Interviewer: Which part of the target does this binder cover? The target is a transglycosylase SLT domain-containing protein from unclassified Sulfurimonas, and the binder is a 94-residue minibinder.
Target sequence: MYYGLISQNDIYKAVDRVVECLGGGAAAKMLLLETSAAETDMGDAHDLTWNTGIGLMQFDKIGFDDVKIRTSQAKKQKVKECFGVDIDKVIHTDLRWSPLLSVIFARLKYLLVPNAIPNTIGGRAEYWKRWYNSSLGKGTPEHYLAMAQKNNLIA
Starting binder sequence: MKAEKLVEDVTEYFMELIEEKIKKAKSKGPEKLFYYSGAYTIELVREFEKYFKKAVKKYGIDDEKEIEKIKEELLQKFITEFRKQLKQLEKDDQ

The predicted pose of the binder on its target:
Amino acid sequence: MYYGLISQNDIYKAVDRVVECLGGGAAAKMLLLETSAAETDMGDAHDLTWNTGIGLMQFDKIGFDDVKIRTSQAKKQKVKECFGVDIDKVIHTDLRWSPLLSVIFARLKYLLVPNAIPNTIGGRAEYWKRWYNSSLGKGTPEHYLAMAQKNNLIA
Amino acid sequence: MKAEKLVEDVTEYFMELIEEKIKKAKSKGPEKLFYYSGAYTIELVREFEKYFKKAVKKYGIDDEKEIEKIKEELLQKFITEFRKQLKQLEKDDQ
């Protein structure tokens, strides 16, 4: 495993705690787990979508900066209360070795999207492609679904 | 050789740093271990970067691919070791 992970359980714990702190319920939990599968095979691969991202969730510099600029002070304060992390003091490279920080930033990125997280995995695959991987990334909704299945995320 | 001496030096330094952070985490109590694992991981990585950069110069390693490979392997080893010791603290408090 990469990114300072011991096992996939580290990702499950991080996702549970981040959604508990920042909300989004089951749909957000599934989206974050599925995103980690699509981007890095849940930490078993370095980069599956051929982007310039860093860490478990393959955050690029543009997305990282956008989260820091657009995240409300209320949400930044809540992250500080839950995790002791000051978002304003985080640098992009900190995401490489902190799965928790990678999941925090991924949740904050999805919180900037006005559209609700879909309740179906097919809907989430399109949602991830449009709002996270984007048209410039080389991942596909089919890749998202395949990686989710590989990692036993599809019931 | 040069890479082996670098690895030995960095390992000795960083294992002491991990021990220091674990002692701090233990003194704060078990209820805040998850809270400190995030913040202390950031600190450990940043201290590693500073020390590793100096060690690369000290031992005269100039192959950028070799430097990056050693850096990634050591960080994976050290961060997972830190997380293992934090998990052990949770078990010891049960």
């Amino acid at each position: 495993m990469y990114y300072g992970l011991i096992s996939q359980n580290d990702i499950y714990k991080a996702v549970d705690r981040v959604v508990e702190c920042l909300g989004g319920g089951a749909a957000a939990k599934m989206l974050l787990l599925e995103t980690s599968a699509a981007e890095t095979d849940m930490g078993d691969a370095h980069d599956l979508t051929w982007n310039t991202g860093i860490g478990l969730m393959q955050f690029d510099k543009i997305g990282f900066d956008d989260v820091k600029i657009r995240t409300s002070q209320a949400k930044k304060q809540k992250v500080k209360e839950c995790f002791g992390v000051d978002i304003d003091k985080v640098i992009h490279t900190d995401l490489r070795w902190s799965p928790l920080l990678s999941v925090i930033f991924a949740r904050l990125k999805y919180l900037l999207v006005p559209n609700a997280i879909p309740n179906t995995i097919g809907g989430r695959a399109e949602y991830w492609k449009r709002w996270y991987n984007s048209s410039l990334g080389k991942g596909t909704p089919e890749h998202y679904l395949a990686m989710a299945q590989k990692n036993n995320l599809i019931a | 050789m040069k890479a082996e001496k670098l690895v030995e030096d960095v390992t000795e330094y960083f294992m002491e740093l991990i021990e220091e952070k674990i002692k701090k985490a233990k003194s704060k109590g078990p209820e805040k271990l998850f809270y400190y694992s995030g913040a202390y991981t950031i600190e450990l990585v940043r201290e590693f970067e500073k020390y590793f950069k100096k060690a690369v110069k000290k031992y005269g390693i100039d192959d950028e691919k070799e430097i990056e490979k050693i850096k990634e392997e050591l960080l994976q080893k050290f961060i997972t070791e830190f997380r293992k010791q934090l998990k052990q603290l949770e078990k010891d408090d049960q």

Designer: It covers a surface built from the target's N-terminal strand of residues, Met1 to Ile6, part of the helix that follows, with Asp10 and Arg17, and a stretch from Phe83 to Leu101. Trp97 is the large aromatic feature there, with charged Asp94 and Arg96 beside it. The binder reaches this surface with a loop around residues 34 to 36 and with its second and third helices. The structures are computed, and so is every effect on binding, judged from how a structure prediction model rates the interface; nothing here is measured.

Interviewer: Start with Arg46Asn+Glu72Met, one substitution on helix 2 and one on helix 3. How would the pair change the interaction with the target?

Designer: It is predicted to weaken it severely, so the starting design stays the reference. There, Arg46 hydrogen-bonds to the backbone of the target's Lys89 and forms a salt bridge with Asp94, while Glu72 pairs with Arg96 and touches Trp97. The variant's interface isn't modelled confidently enough to read new contacts. A likely reason is lost charge: neither Asn nor Met can form those salt bridges. The two losses can't be separated.

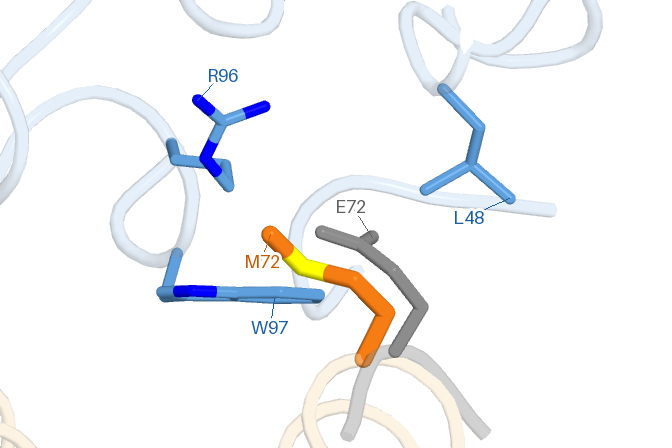
Close-up of Glu72Met on the binder near the target's Leu48, Arg96 and Trp97, with the old side chain gray, the new one orange and the target's residues blue. Here and below, any dashes link polar atoms that lie close in one sampled model; the description keeps to bonds found in a majority of the models.

Interviewer: Next, Val45Thr+Leu75Gly, at two positions that both rest against the target's Trp97. Is this variant a poorer binder of the target than the reference?

Designer: No, it is predicted to be a better binder, and both substitutions are carried forward. Thr45 keeps its contact with Trp97, whereas Gly75 hardly reaches it. Phe48 now packs against Trp97, and Glu49 forms a salt bridge with the target's Arg96. There are costs: Gln76 loses Trp97, Ile79 loses Gly4, and Lys71 sits near Arg96, which has the same charge. Perhaps the smaller residue at 75 leaves more room for Phe48 on the tryptophan.

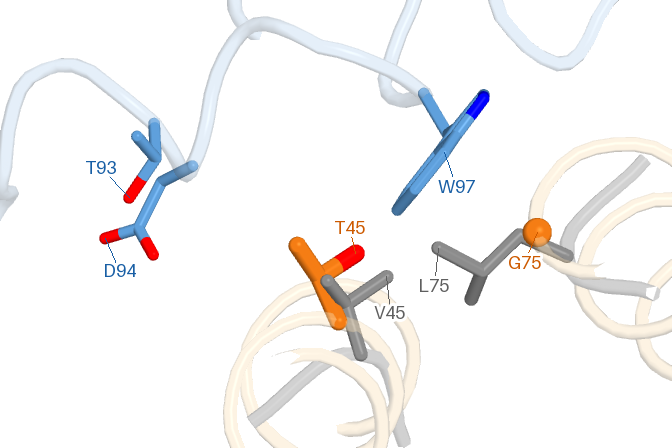
Close-up of Val45Thr and Leu75Gly on the binder, with the target's Thr93, Asp94 and Trp97.

Interviewer: Staying on helix 2, take Arg46Lys+Phe48Tyr. Is it tolerated without loss of affinity?

Designer: No, a large loss of affinity is predicted, and the reference keeps Arg46 and Phe48. Yet Lys46 retains both the hydrogen bond to the backbone of the target's Lys89 and the salt bridge with Asp94, and Tyr48 still packs on Trp97. Ile42 even gains Val85. The visible loss is in the loop, where the binder's Tyr35 no longer touches Phe83 and Gly84. That may contribute, but the contacts don't account for so large a drop.

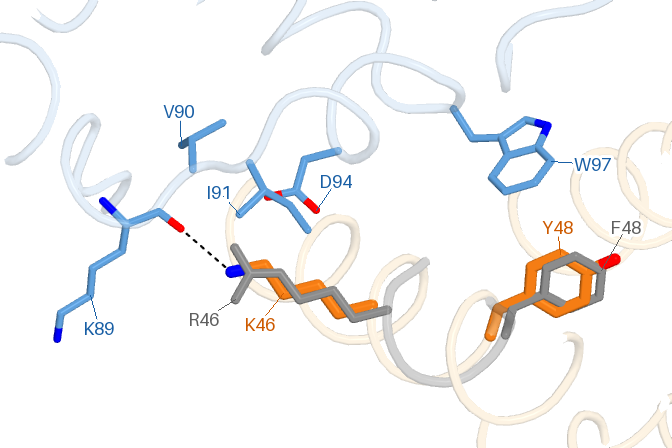
Close-up of Arg46Lys and Phe48Tyr on the binder, with the target's Lys89, Val90, Ile91, Asp94 and Trp97.

Interviewer: Now imagine a version that differs from the reference only by Phe34Tyr+Glu72Asp, one in the loop and one on helix 3. How would its affinity for the target compare?

Designer: Higher than the reference, by prediction, so both substitutions are kept. Phe34 packs on the target's Arg17 and Phe83; Tyr34 instead makes a hydrogen bond to Arg17 through its own backbone. Asp72 keeps the hydrogen bond and packing that Glu72 has with His46, but gives up the salt bridge with Arg96. Nearby, Tyr36 takes over from Tyr35 against Phe83 and Gly84. The contacts show a trade rather than a clear cause, and neither substitution can claim the gain.

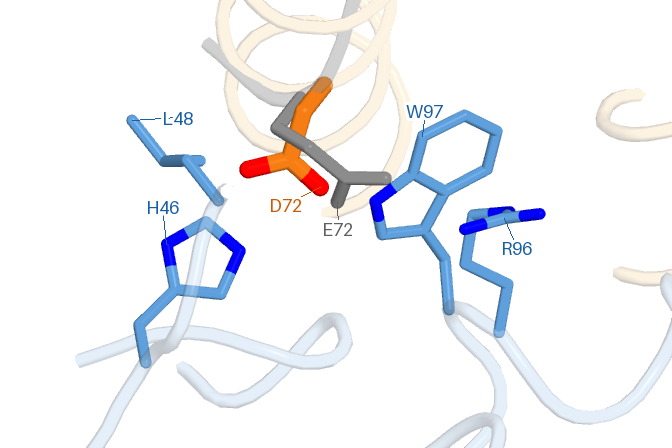
Close-up of Glu72Asp on the binder, with the target's His46, Leu48, Arg96 and Trp97.

Interviewer: Describe the change in predicted affinity resulting from Tyr34Val+Ala39Ile+Gln76Tyr, which touches the loop, helix 2 and helix 3.

Designer: Predicted affinity falls steeply, and the reference is unchanged. Its Gln76 is a hub: the side chain hydrogen-bonds to the backbone of the target's Met1, Tyr3, Gly4 and Leu5, and also packs on Tyr2. Tyr34 has its backbone bond to Arg17, while Ala39 only grazes the 83 to 85 region. No new contacts can be read, because the model gives no trustworthy placement. Tyrosine is bulkier than glutamine and lacks its amide, so it probably can't replace that network, though three substitutions changed together.

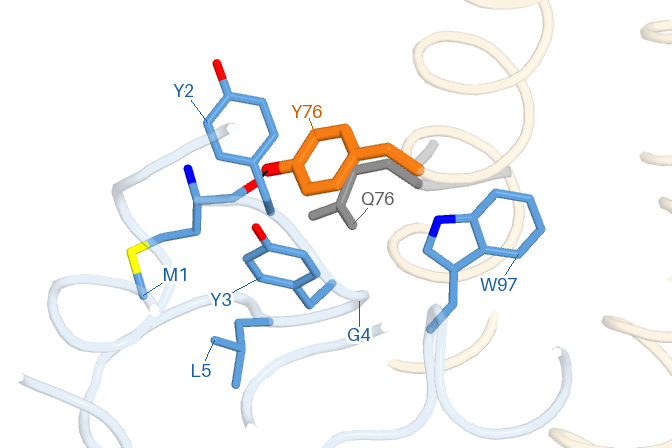
Close-up of Gln76Tyr on the binder, with the target's Met1, Tyr2, Tyr3, Gly4, Leu5 and Trp97.

Interviewer: Position 76 again, this time as Lys65Glu+Gln76Arg, both on helix 3. How is binding affected?

Designer: Negatively, and strongly, according to the prediction; the reference stands. Residue 65 has no steady target contact as Lys or as Glu. Arg76, however, loses every hydrogen bond Gln76 makes to the target's N-terminal backbone and only brushes Met1, Tyr2 and Trp97. Farther along the helix, Thr80 loses Gly4, Lys84 loses Ile6, and Lys87 ends up near the like-charged Lys13. The longer, charged side chain seems a poor substitute for glutamine here.

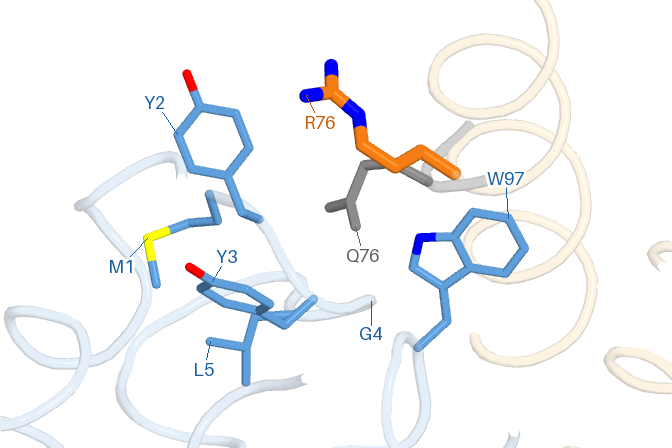
Close-up of Gln76Arg on the binder, with the target's Met1, Tyr2, Tyr3, Gly4, Leu5 and Trp97.

Interviewer: How would Tyr36Leu+Gly75Met+Arg83Met change the interaction with the target? The first is in the loop and the others are on helix 3.

Designer: It would weaken it, the prediction says, so none of the three is adopted. Tyr36 packs on the target's Phe83 and Gly84; Leu36 has no steady contact. Arg83 hydrogen-bonds to the backbone of Gly4 and pairs with Asp10, but Met83 merely grazes Ile6. Met75 does gain Trp97, while Thr45 and Phe48 lose it. Tyr35 recovers some packing on Phe83. Losing an aromatic ring at 36 and a charge at 83 are both plausible causes, and this variant can't tell them apart.

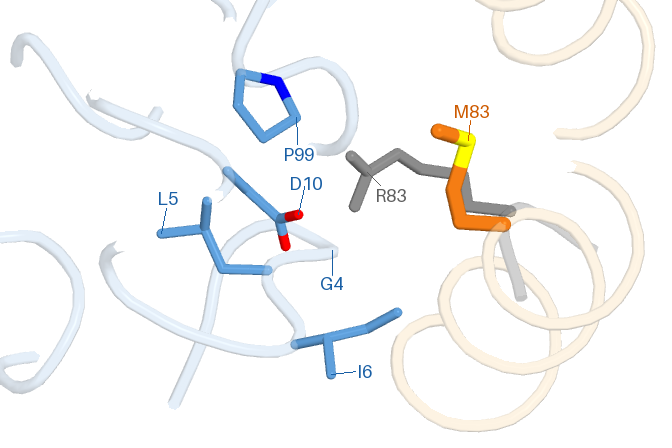
Close-up of Arg83Met on the binder, with the target's Gly4, Leu5, Ile6, Asp10 and Pro99.

Interviewer: Consider Arg46Lys+Asp72Ala. Is that variant a poorer binder of the target than the reference?

Designer: Yes, a far poorer one by prediction, and Arg46 and Asp72 remain. Lys46 again holds the backbone of the target's Lys89 and the salt bridge with Asp94. Ala72 still packs on His46 but loses the hydrogen bond, as its side chain has no polar group. Glu49 picks up Thr93 and Trp97. The lost hydrogen bond may matter, but it looks too small to explain the whole fall.

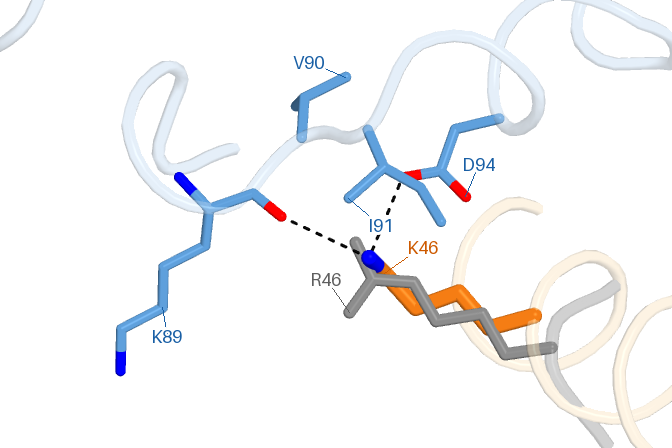
Close-up of Arg46Lys on the binder, with the target's Lys89, Val90, Ile91 and Asp94.

Interviewer: Is Phe48Gly+Lys69Gln, on helices 2 and 3, tolerated without loss of affinity?

Designer: No, affinity is predicted to drop heavily, and the reference doesn't move. Phe48 packs on the target's Trp97, and Gly48 has no side chain to do so. Gln69 loses the contact that Lys69 makes with the target's Leu48, and Lys71 also comes away from Trp97. Gln76 gains Trp97 and Ile79 gains Gly4, without rescuing the prediction. The missing aromatic ring is the likeliest reason, although the change at 69 came with it.

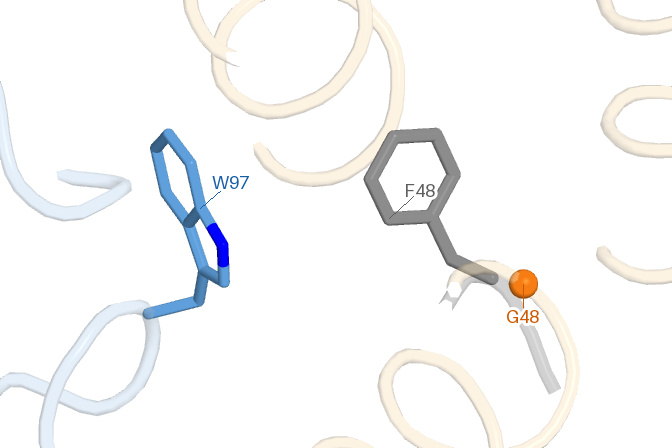
Close-up of Phe48Gly on the binder, with the target's Trp97.

Interviewer: Imagine a binder that differs from the reference only by Tyr35Pro+Ala39Val+Glu49Ala: one in the loop, two on helix 2. How would its affinity compare?

Designer: Higher than the reference, as modelled, and all three substitutions are carried forward. Tyr35 gives up a backbone hydrogen bond to the target's Arg17, and Pro35 makes only light contacts. Val39, larger than Ala39, now packs on Gly84 and Val85. Glu49 was only skimming the target, and Ala49 has no steady contact. Elsewhere, Tyr34 packs on Lys13 but loses its backbone bond to Arg17, Arg46 gains Ile91, and Glu68 forms a salt bridge with Arg96. Val39's added greasy contact may help, but the credit belongs to the set.

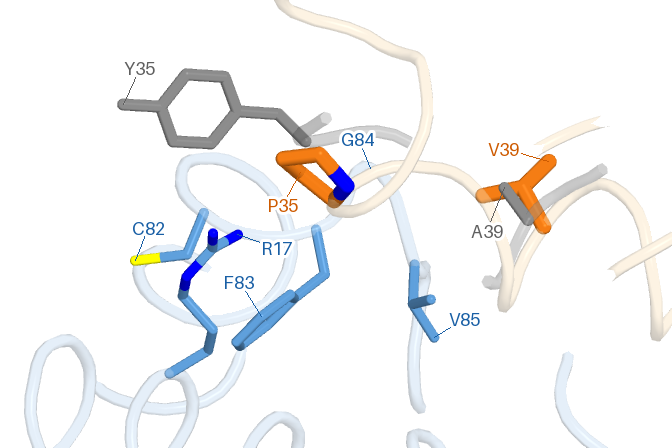
Close-up of Tyr35Pro and Ala39Val on the binder, with the target's Arg17, Cys82, Phe83, Gly84 and Val85.

Interviewer: Describe the change in predicted affinity resulting from Gly38Ala+Ile79Val, on helices 2 and 3.

Designer: Predicted affinity rises, and both become part of the reference. Gly38 lies only lightly against the target's Ser98 and Leu100, while Ala38 packs on Leu100. Val79 keeps the contact with Trp97 that Ile79 has. The extra methyl group at 38 offers a reasonable explanation, since it adds nonpolar contact, but the pair wasn't split.

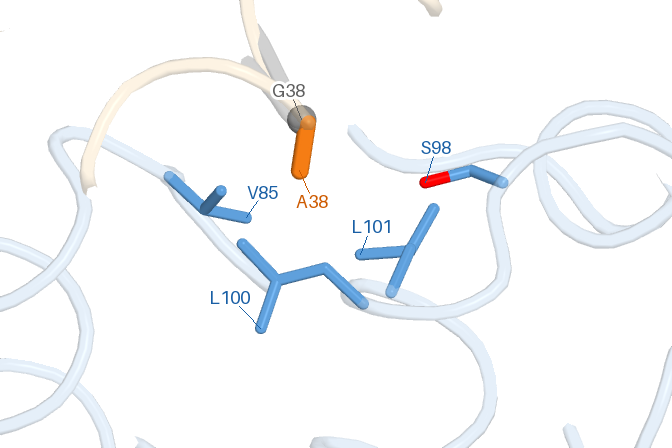
Close-up of Gly38Ala on the binder, with the target's Val85, Ser98, Leu100 and Leu101.

Interviewer: How is binding affected by Tyr36Phe+Arg83Ser, in the loop and on helix 3?

Designer: It isn't, really, as far as the prediction goes, and the reference keeps Tyr36 and Arg83. Phe36 packs on the target's Phe83 and Gly84 just as Tyr36 does, which suggests the ring matters more than the hydroxyl. Ser83 loses the hydrogen bond to the backbone of Gly4 and the salt bridge with Asp10. Val79 gains Gly4, which may offset part of that.

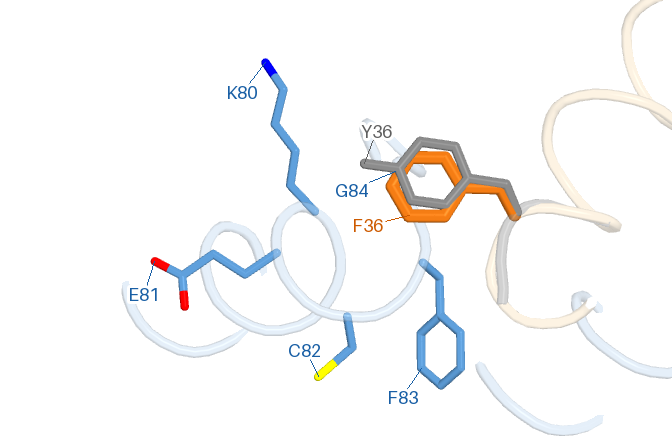
Close-up of Tyr36Phe on the binder, with the target's Lys80, Glu81, Cys82, Phe83 and Gly84.

Interviewer: How would Lys71His+Lys77Gln, both on helix 3, change the interaction with the target?

Designer: It likely wouldn't change it, by prediction, so neither is adopted. Lys71 packs on the target's Trp97 but sits close to like-charged Arg96. His71 keeps the packing and no longer shows the charge clash, yet no gain follows. Residue 77 has no steady target contact either way, so little would be expected from it.

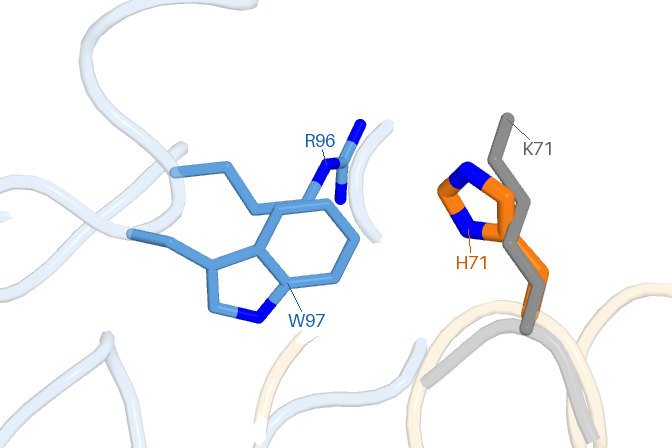
Close-up of Lys71His on the binder, with the target's Arg96 and Trp97.

Interviewer: Is the Tyr34Gln+Phe48His variant, changed in the loop and on helix 2, a poorer binder of the target than the reference?

Designer: Yes, a poorer binder is predicted, and the reference holds. Tyr34 packs on the target's Lys13, Arg17 and Leu100, and its side chain hydrogen-bonds to the backbone of Ala14. Gln34 barely meets Arg17. His48 still packs on Trp97. The broad loss at 34 is the more visible cause, as glutamine has no aromatic ring, but a share from His48 can't be excluded.

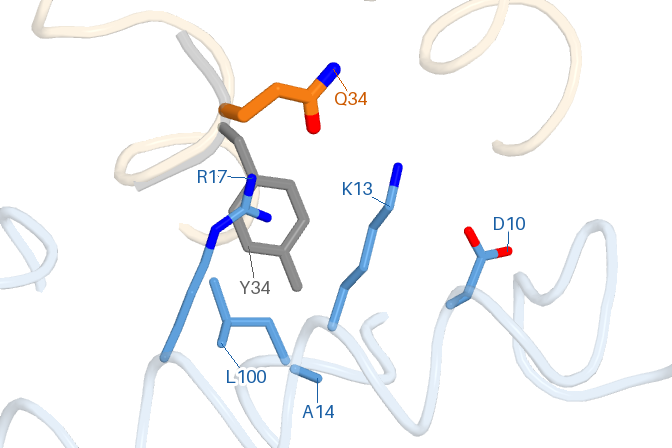
Close-up of Tyr34Gln on the binder, with the target's Asp10, Lys13, Ala14, Arg17 and Leu100.

Interviewer: And Gly75Met+Asp93Lys, with 93 near the end of helix 3: is it tolerated without loss of affinity?

Designer: Yes, tolerated, with predicted affinity about unchanged, so the reference stays as it is. Met75 packs on the target's Trp97, which Gly75 hardly touches, and Thr41, Asp72 and Gln76 reach it too. But Phe48 and Val79 lose it. The likely reading is an exchange of partners on one tryptophan. Residue 93 has no steady contact before or after.

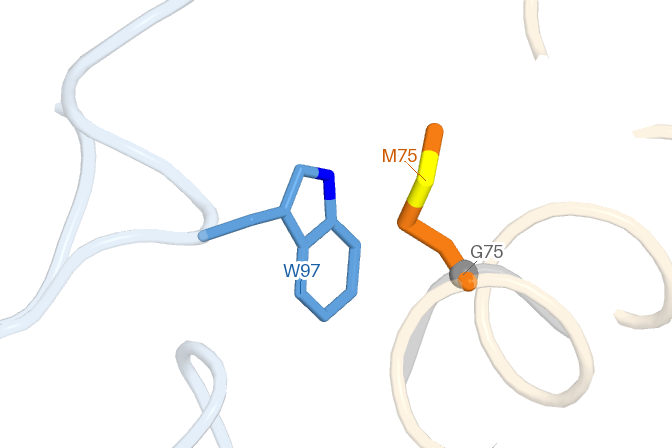
Close-up of Gly75Met on the binder, with the target's Trp97.

Interviewer: Which design comes out best overall, then?

Designer: The reference as it stood after Gly38Ala+Ile79Val. It is predicted to bind far better than the starting design, with a confidently modelled interface. Whether it really binds is unknown.
Final binder sequence: MKAEKLVEDVTEYFMELIEEKIKKAKSKGPEKLYPYSAVYTIELTREFAKYFKKAVKKYGIDDEKEIEKIKDELGQKFVTEFRKQLKQLEKDDQ

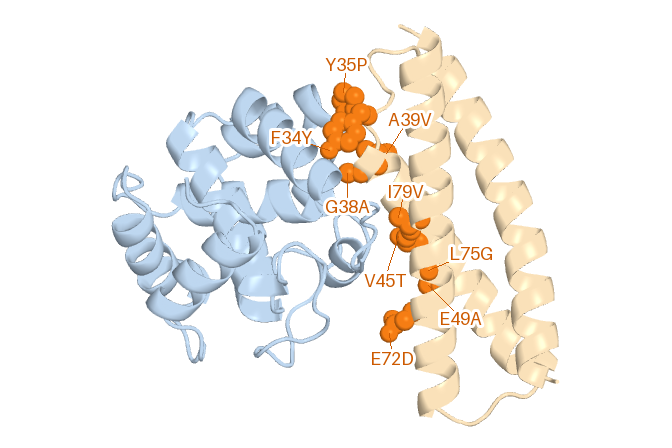
The whole final complex, with the target pale blue, the binder pale orange and the side chains that differ from the starting design shown as orange spheres.

Interviewer: What does this target want from a binder?

Designer: The predictions favor a few kinds of side chain at particular places. Opposite the target's N-terminal backbone, keep Gln76; Tyr and Arg both appear in variants that fall sharply. Against Trp97, keep Phe48: variants with Tyr, Gly or His there all do worse, always alongside another change. Around Phe83 and Gly84, position 36 favors an aromatic ring, Tyr or Phe, over Leu. At 34, Tyr is favored, with Val and Gln both in losing sets.

Keep Arg46 facing Asp94 and the Lys89 backbone. Both Lys variants fall far despite similar contacts, so that advice rests on the pattern, not on a known mechanism. At 72, an acid looks safer than Met or Ala, and Asp is in the best design. Small nonpolar residues suit 38 and 39, as Ala and Val.

Avoid crowding Trp97 for its own sake: Met75 adds contact there without a predicted gain. And don't count contacts as if all were equal. Arg83 makes a salt bridge and a hydrogen bond, yet a variant with Ser83 holds steady. Every one of these lessons comes from combined substitutions, so each is a lead to test singly.